The target was the protein component of ribonuclease P from an Oscillospiraceae bacterium: MLFFVSIGVFNMYEIAEKNDRWKKMKNIAIKENHLYTKAYRNGERFVGKYVAVYVLRDYSAKRLCRENPRKEKVNRLGIAVSKKIGGAVERNRAKRIIRAGYNALESNLKKGYLVVISAREAINGMKSTDMAMELERAFAVTHLLLGEQSSQRAEEAEKI

The starting design was a 64-residue minibinder: DEEEELEARFLRALKRADQSGDDEDFDAYMSVLLEALARGLTGPFDFDFDGDEDDLLDFFADFQ

This is the structural model for those sequences.
Amino acid sequence: MLFFVSIGVFNMYEIAEKNDRWKKMKNIAIKENHLYTKAYRNGERFVGKYVAVYVLRDYSAKRLCRENPRKEKVNRLGIAVSKKIGGAVERNRAKRIIRAGYNALESNLKKGYLVVISAREAINGMKSTDMAMELERAFAVTHLLLGEQSSQRAEEAEKI
Amino acid sequence: DEEEELEARFLRALKRADQSGDDEDFDAYMSVLLEALARGLTGPFDFDFDGDEDDLLDFFADFQ
């Protein structure tokens, strides 16, 4: 296979494979448009100065739990950074800051959720140490912090 | 072109949400973001996801 692939032929196969996945995803989205809207309405959200956070129950959580080596529920994190944030350096910095803040809190989070974090333009001026504080507020508001303490912290965050 | 149209909607919704901070504008932006993710369209943004893209598609397909 690799021996017979020229740059042109190889690119054609890559484009065709990519188009098949894109068409499949596009077809799924078109058919299920009302379902993703319903998923959004059932999730919890936080809008801060630096990030917007969406938390949705992951209906595949039991399957993912059975399949991982520890037999534990996991969260899945998606980080979206608009190209309006800046160039590759700025966007990669934003992703690293968000990931570091998330990792600092992960042990205190409920599991079995899909978490989508979108960077806002103000993130370019943010110190990395401040991200964990913003995400802690976000996770308090979206009820992702563990235990009864998470409920008490969520009430405190909403009042502030 | 559906991709170009969705990209334009994404960028407009993002700009509006960033400027206003209103819950309604944020809801509109996040709805377009989730639509773009469900369609696998990430041209207007970087997306760093911990799972496989097929798992993301399954997430939206399995949601009820």
């Amino acid at each position: 296979m690799l021996f017979f692939v020229s740059i042109g032929v190889f690119n054609m196969y890559e484009i065709a494979e990519k188009n098949d996945r894109w068409k499949k995803m596009k077809n799924i989205a078109i058919k299920e448009n009302h379902l993703y809207t319903k998923a959004y309405r059932n999730g919890e959200r936080f809008v801060g100065k630096y990030v917007a956070v969406y938390v949705l129950r992951d209906y595949s959580a039991k399957r993912l739990c059975r399949e991982n080596p520890r037999k534990e529920k996991v969260n899945r994190l998606g980080i979206a950074v608009s190209k309006k944030i800046g160039g590759a350096v700025e966007r990669n910095r934003a992703k690293r800051i968000i990931r570091a803040g998330y990792n600092a809190l992960e042990s205190n989070l409920k599991k079995g959720y899909l978490v989508v974090i979108s960077a806002r333009e103000a993130i370019n001026g943010m110190k990395s140490t401040d991200m964990a504080m913003e995400l802690e507020r976000a996770f308090a508001v979206t009820h992702l912090l563990l235990g009864e303490q998470s409920s008490q912290r969520a009430e405190e965050a909403e009042k502030i | 072109d559906e991709e170009e149209e969705l990209e334009a909607r994404f960028l407009r919704a993002l700009k509006r949400a960033d400027q206003s901070g209103d819950d309604e504008d944020f809801d509109a932006y996040m709805s377009v973001l989730l639509e773009a993710l469900a369609r696998g369209l990430t041209g207007p943004f970087d997306f760093d996801f911990d799972g496989d893209e097929d798992d993301l598609l399954d997430f939206f397909a399995d949601f009820q």

The site centred on an exposed target β-strand, from Arg76 to Ser82, with which the binder's single strand paired through backbone hydrogen bonds. Nearby, the target's basic Arg91, Lys95 and Arg99 met binder aspartates. The binder's first helix lay against target Lys84 and Arg120, while its second and third covered a largely hydrophobic surface including target Tyr36, Tyr40, Tyr54 and Leu56. All structures and binding effects described here were computed, and would need testing by experiment.

The first design combined Glu35Asp and Asp48Asn. In the binder's second helix, Glu35 had rested against target Tyr36, while Asp48, in the strand, had paired with the backbone of target Ile79, touched Lys95 and formed a salt bridge with Arg99. This design ranked lower than the start. Asp35 had no stable contact and Asn48 kept only the backbone bond, so lost reach, lost charge or both may have been responsible.

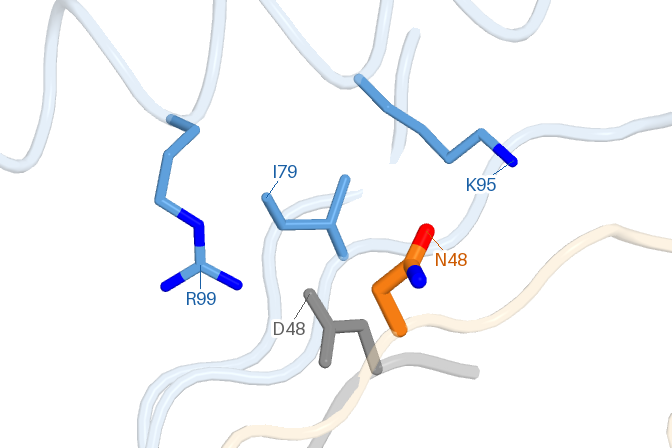
Asp48Asn beside target Ile79, Lys95 and Arg99, with the old side chain gray, the new one orange and target residues blue. The close-ups each come from a single predicted structure, whose polar contacts are dashed; the text goes by what most predictions agree on, which may be fewer bonds.

Asp18Glu, Ala38Met and Phe63Tyr were also made on the starting design, one in each helix. Asp18 had formed a salt bridge with target Arg120, Ala38 had lacked a consistent partner, and Phe63 had lain against target Lys38, Ala39 and Tyr59. The combination was predicted to boost binding and became the best design so far. Glu18 kept the salt bridge and hydrogen-bonded to the backbone of target Glu121, Met38 reached target Tyr36, and Tyr63 hydrogen-bonded to the backbone of target Arg57. Each longer side chain plausibly helped, although their contributions could not be separated.

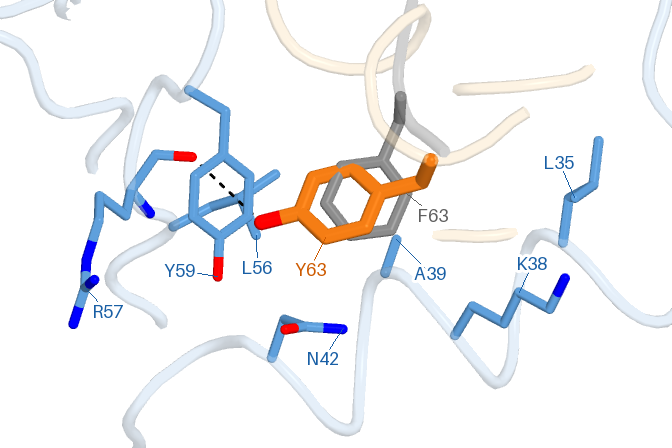
Phe63Tyr among target Ala39, Asn42, Leu56, Arg57 and Tyr59.

Asp50Pro altered the loop after the binder's strand, where the aspartate had touched target Arg76, hydrogen-bonded to the Leu77 backbone and paired with Arg99. The substitution was expected to reduce affinity sharply. Pro50 only grazed target Leu77. Proline has neither a backbone amide hydrogen nor a charge, which probably left it unable to secure this end of the strand.

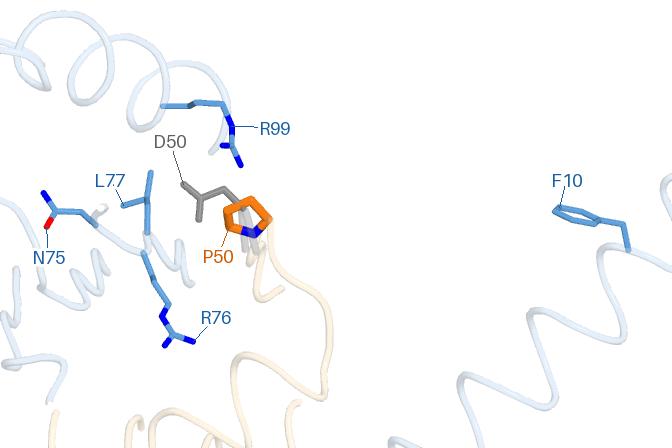
Asp50Pro near target Arg76, Leu77 and Arg99.

In the third helix, Asp54Ser replaced a residue with no persistent target contact. The design ranked about level with the best so far and was not retained. Serine likewise found no partner, suggesting that this position contributed little to the interface.

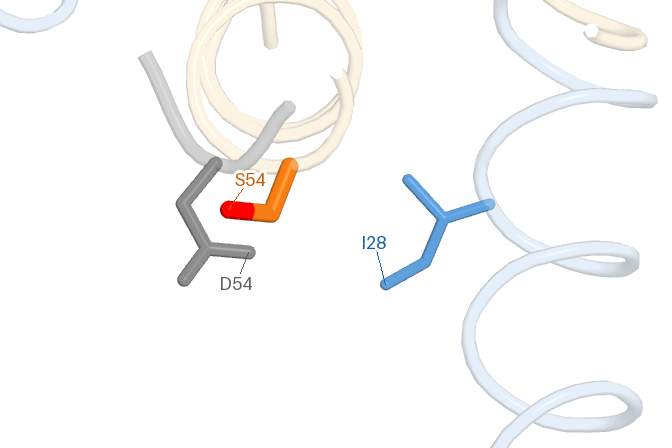
Asp54Ser shown with target Ile28.

Glu35Met and Asp46Met were then introduced together. Glu35 had contacted target Tyr36, and Asp46, in the strand, had bonded to the backbone of target Val81 while forming salt bridges with Arg91 and Lys95. The pair was predicted to diminish binding greatly, and the binder could not be placed reliably on the target. Removing an acid from between two basic side chains was a plausible cause, but an effect at position 35 could not be excluded.

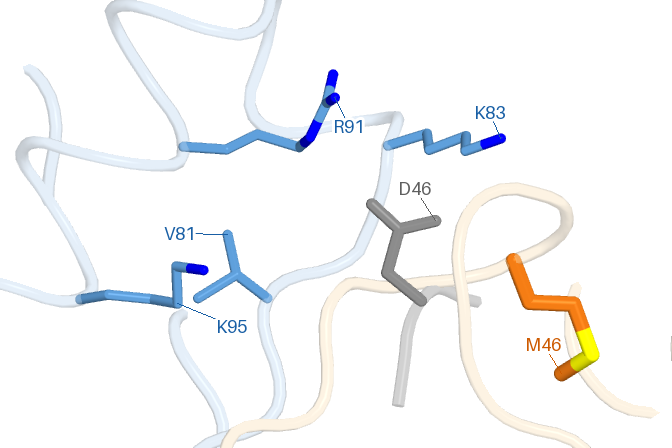
Asp46Met with target Val81, Lys83, Arg91 and Lys95.

Leu33Ile exchanged one isomer for another in the second helix, where leucine had sat against target Ala80. This design ranked far lower. Ile33 still touched that alanine, but binder Tyr29 lost its packing against target Ser118, and binder Pro44 its backbone bond with target Lys83. Isoleucine branches closer to the backbone and is less favorable in helices, so it may have shifted how the binder sat on the sheet.

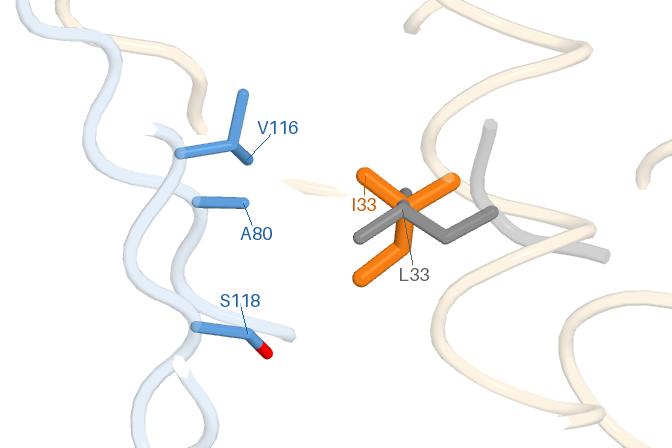
Leu33Ile beside target Ala80, Val116 and Ser118.

Another design paired the reversion Glu18Asp with Asp62Ala. Glu18 had engaged target Arg120 and the Glu121 backbone, while Asp62 had touched target Ser60 and lain near the similarly charged Asp58. Together the substitutions were expected to reduce affinity. Ala62 met target Tyr59, and Asp18 kept the salt bridge but lost the hydrogen bond. This was consistent with a benefit from glutamate's extra reach, though neither change was tested alone.

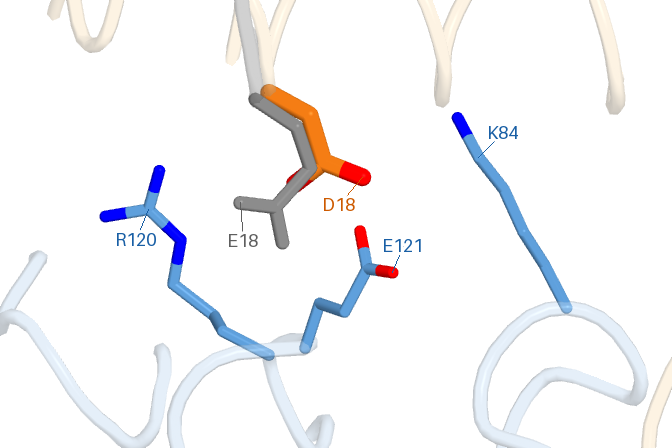
Glu18Asp near target Lys84, Arg120 and Glu121.

Leu14Phe enlarged a first-helix residue that had only brushed target Ser82 and Lys84. It was predicted to boost binding and was carried forward. Phe14 packed against target Ser82, Lys84, Ile85 and Glu121, and the binder's Phe10 gained contact with target Ser82. The aromatic ring apparently filled space that leucine had left open.

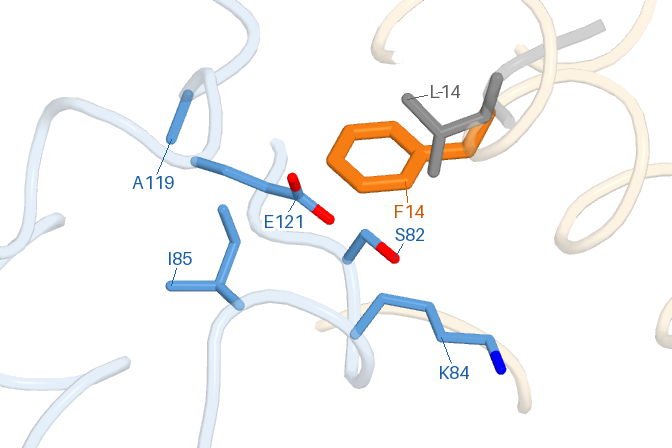
Leu14Phe among target Ser82, Lys84, Ile85 and Glu121.

On this new background, Pro44Leu changed the loop before the strand, where proline had shared a backbone hydrogen bond with target Lys83. The design ranked lower. Leu44 preserved that bond, while contacts elsewhere were both gained and lost, the losses including that of binder Phe14 with target Ile85. The local contacts did not explain the result.

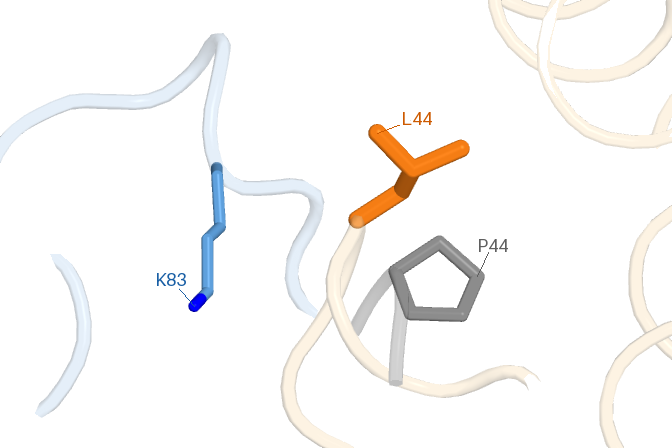
Pro44Leu beside target Lys83.

Asp50His was next combined with Tyr63Asp. Asp50 had touched target Arg76 and bonded to Leu77, whereas Tyr63 had contacted target Ala39, Asn42, Leu56 and Tyr59 and bonded to the Arg57 backbone. These changes were predicted to diminish binding. His50 maintained the backbone pairing and hydrogen-bonded to target Arg99, but Asp63 made no lasting contact. Loss of the aromatic ring seemed the likelier cause, although the histidine could also have contributed.

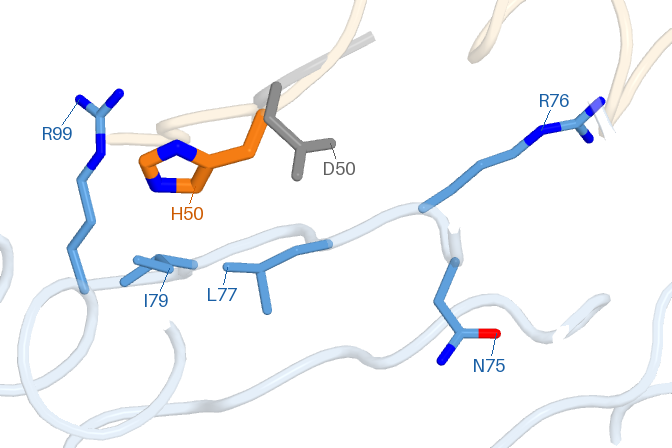
Asp50His with target Arg76, Leu77, Ile79 and Arg99.

Glu35Gln and Gly51Ala replaced, respectively, a residue lying against target Tyr36 and a loop glycine in marginal contact with target Arg76. The resulting design ranked far lower, and no dependable bound arrangement emerged. Glycine can adopt backbone angles that are unfavorable for alanine, so the loop may have been strained, but the loss of charge at position 35 remained another explanation.

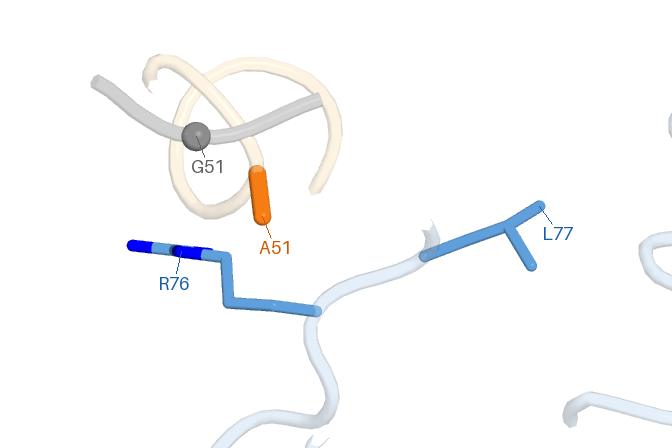
Gly51Ala, overlaid on the earlier design's pose, near target Arg76 and Leu77.

Phe14Ser and Leu56Trp removed one aromatic ring from the binder and added another. Phe14 had contacted target Ser82, Lys84, Ile85 and Glu121, and the binder's Leu56 had touched target Leu114. The exchange was expected to reduce affinity substantially. Trp56 spread across target Arg76, Leu77, Gly78, Leu114 and Val116, but Ser14 had no stable partner and binder Glu18 lost its hold on target Glu121. Either the added packing failed to offset a loosened first helix, or the tryptophan was itself too bulky.

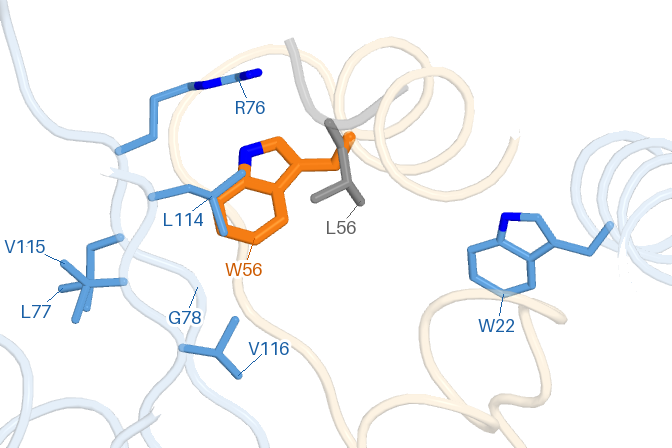
Leu56Trp among target Arg76, Leu77, Gly78, Leu114 and Val116.

Leu34Phe was tested with Asp62Ser. Leu34, in the second helix, had rested on target Tyr54, while Asp62 had bonded to the backbones of target Tyr59 and Ser60, close to the acidic Asp58. This design was expected to enhance affinity and became the best so far. Phe34 reached target Tyr36, Leu56 and Val116, and Ser62 remained against target Tyr59 without the former hydrogen bonds. Fuller hydrophobic packing, relief of charge repulsion or both could have accounted for the gain.

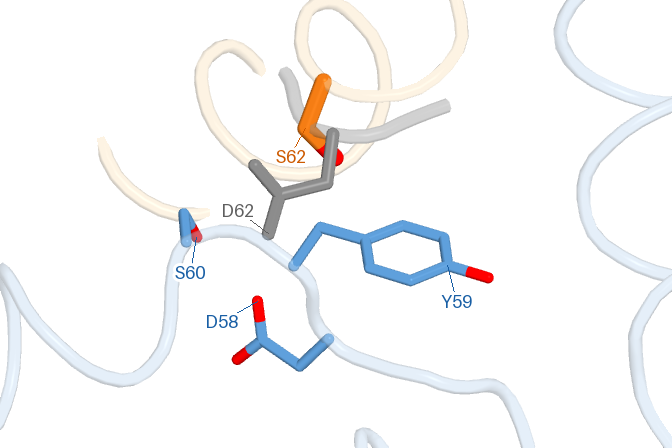
Asp62Ser beside target Asp58, Tyr59 and Ser60.

Phe26Trp and Gly43Glu followed. Phe26, in the second helix, had lain against target Val47, Ala52 and Arg120, and the loop residue Gly43 had bonded through its backbone to target Lys83. Predicted binding was essentially unchanged, and neither substitution was kept. Trp26 had the same partners as phenylalanine, while Glu43 added a salt bridge with target Lys83. Surface salt bridges compete with water, which may explain why this one brought no evident benefit.

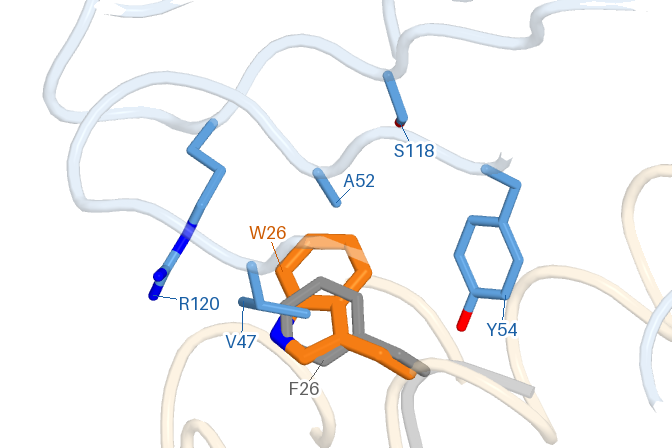
Phe26Trp among target Val47, Ala52, Tyr54 and Arg120.

Leu57Phe modified a third-helix contact with target Lys26. The ranking scarcely moved, so leucine was retained. Phe57 touched the same lysine and nothing more, suggesting that the ring had no additional space to fill.

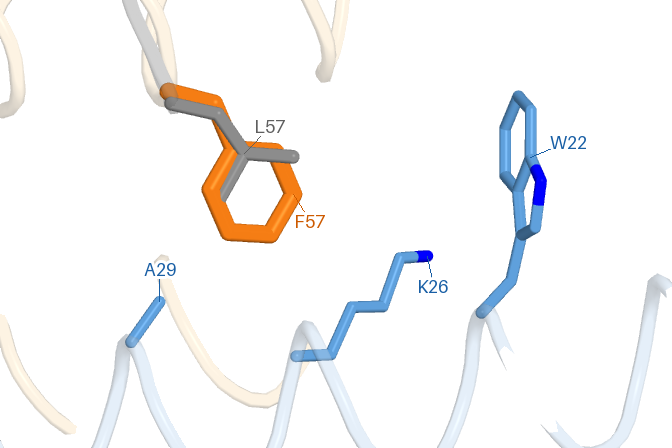
Leu57Phe near target Trp22, Lys26 and Ala29.

Ser31His, Phe49Asn and Leu57Lys were made in one design. Ser31 had lightly touched target Asn33, Tyr36 and Tyr40, the strand residue Phe49 had packed against target Arg76 and Leu77, and Leu57 had met target Lys26. The set was predicted to diminish binding severely, leaving the binder's position uncertain. Possible causes included lost aromatic packing, repulsion between lysines and crowding by the histidine.

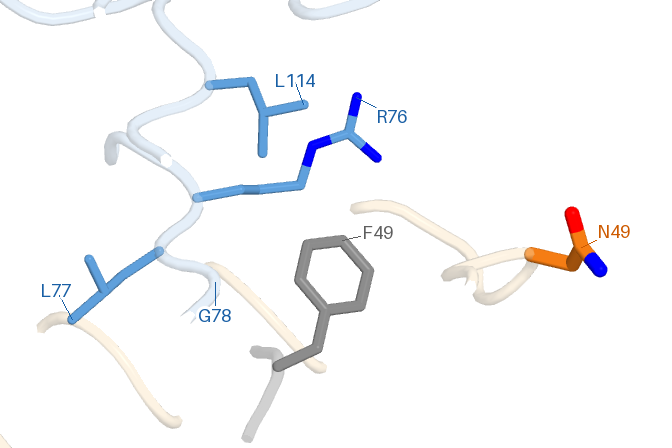
Phe49Asn, superimposed on the earlier design's pose, with target Arg76, Leu77, Gly78 and Leu114.

Pro44Leu was tried again, now in the binder carrying Phe34 and Ser62, where proline still paired with the backbone of target Lys83. This time the design ranked about the same, and proline stayed. Leucine again preserved the bond. The effect of this substitution thus appeared to depend on the surrounding sequence, with no advantage in either setting.

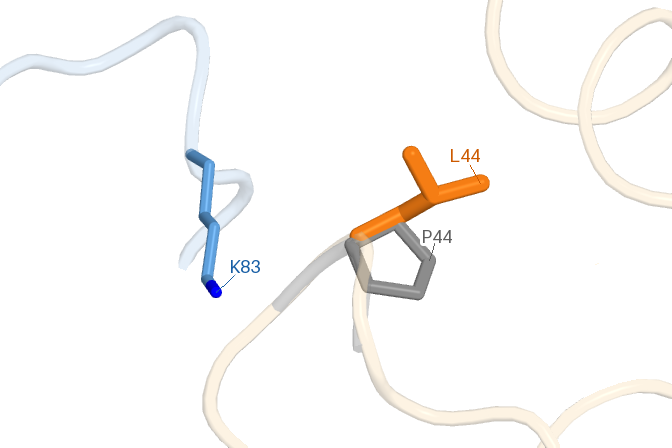
Pro44Leu shown with target Lys83.

Lys15Asp and Gln19Glu placed acids at two first-helix positions that had made no regular contact with the target. They were expected to leave affinity much as it was and were not adopted. Glu19 remained unengaged, while Asp15 formed a salt bridge with target Lys84 but also approached Glu121, so attraction and repulsion may have cancelled.

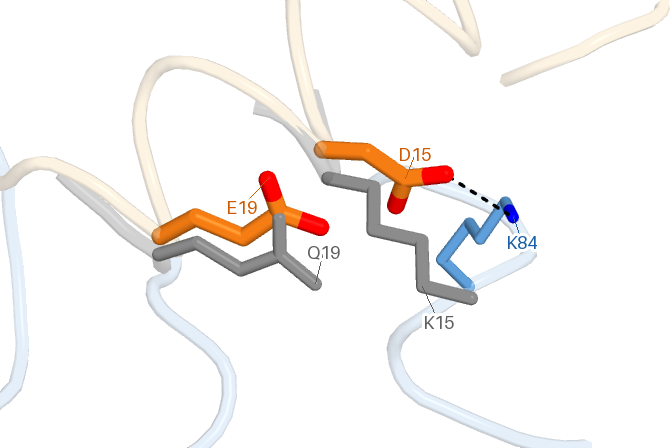
Lys15Asp and Gln19Glu shown with target Lys84.

The best design overall carried Leu14Phe, Asp18Glu, Leu34Phe, Ala38Met, Asp62Ser and Phe63Tyr. It ranked far higher than the start, had a confidently predicted interface, and had this sequence: DEEEELEARFLRAFKRAEQSGDDEDFDAYMSVLFEALMRGLTGPFDFDFDGDEDDLLDFFASYQ

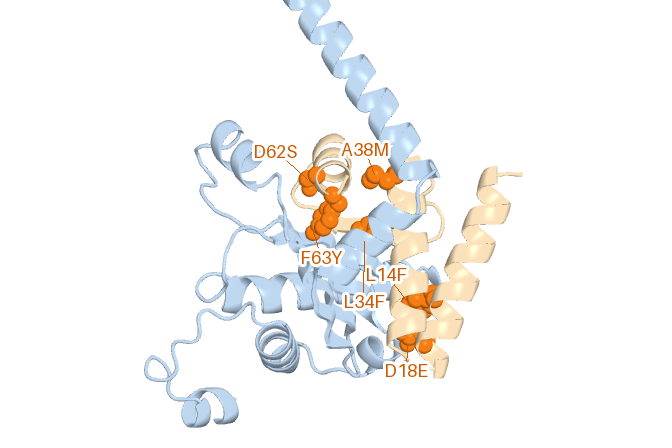
The final complex, with the target pale blue, the binder pale orange and side chains differing from the start as orange spheres.

Taken together, the predictions favored a binder that paired its strand with target Leu77, Ile79 and Val81 and alternated acidic and aromatic side chains along it. Binder Asp46, Asp48 and Asp50 complemented target Arg91, Lys95 and Arg99, while binder Phe47 and Phe49 covered the target strand. In the helices, the clearest preferences were for phenylalanine at position 14, against target Ser82, Lys84 and Ile85, and for leucine over isoleucine at position 33, against target Ala80. Support for the other choices came only from combined substitutions: large hydrophobic residues at 34 and 38 against target Tyr36, glutamate at 18 near target Arg120, tyrosine at 63 reaching the backbone of target Arg57, and neutral serine at 62 near target Asp58.

The predictions argued most directly against proline at binder position 50 and isoleucine at 33. With less certainty, they disfavored neutralizing the strand's aspartates, placing small polar residues at 14, 49 or 63, and replacing the binder's Glu35 or Gly51. Designs with extra peripheral salt bridges, or with larger rings that met only the same partners, offered no predicted gain. Added bulk was favored where it reached new target surface while leaving the strand pairing and existing aromatic contacts intact.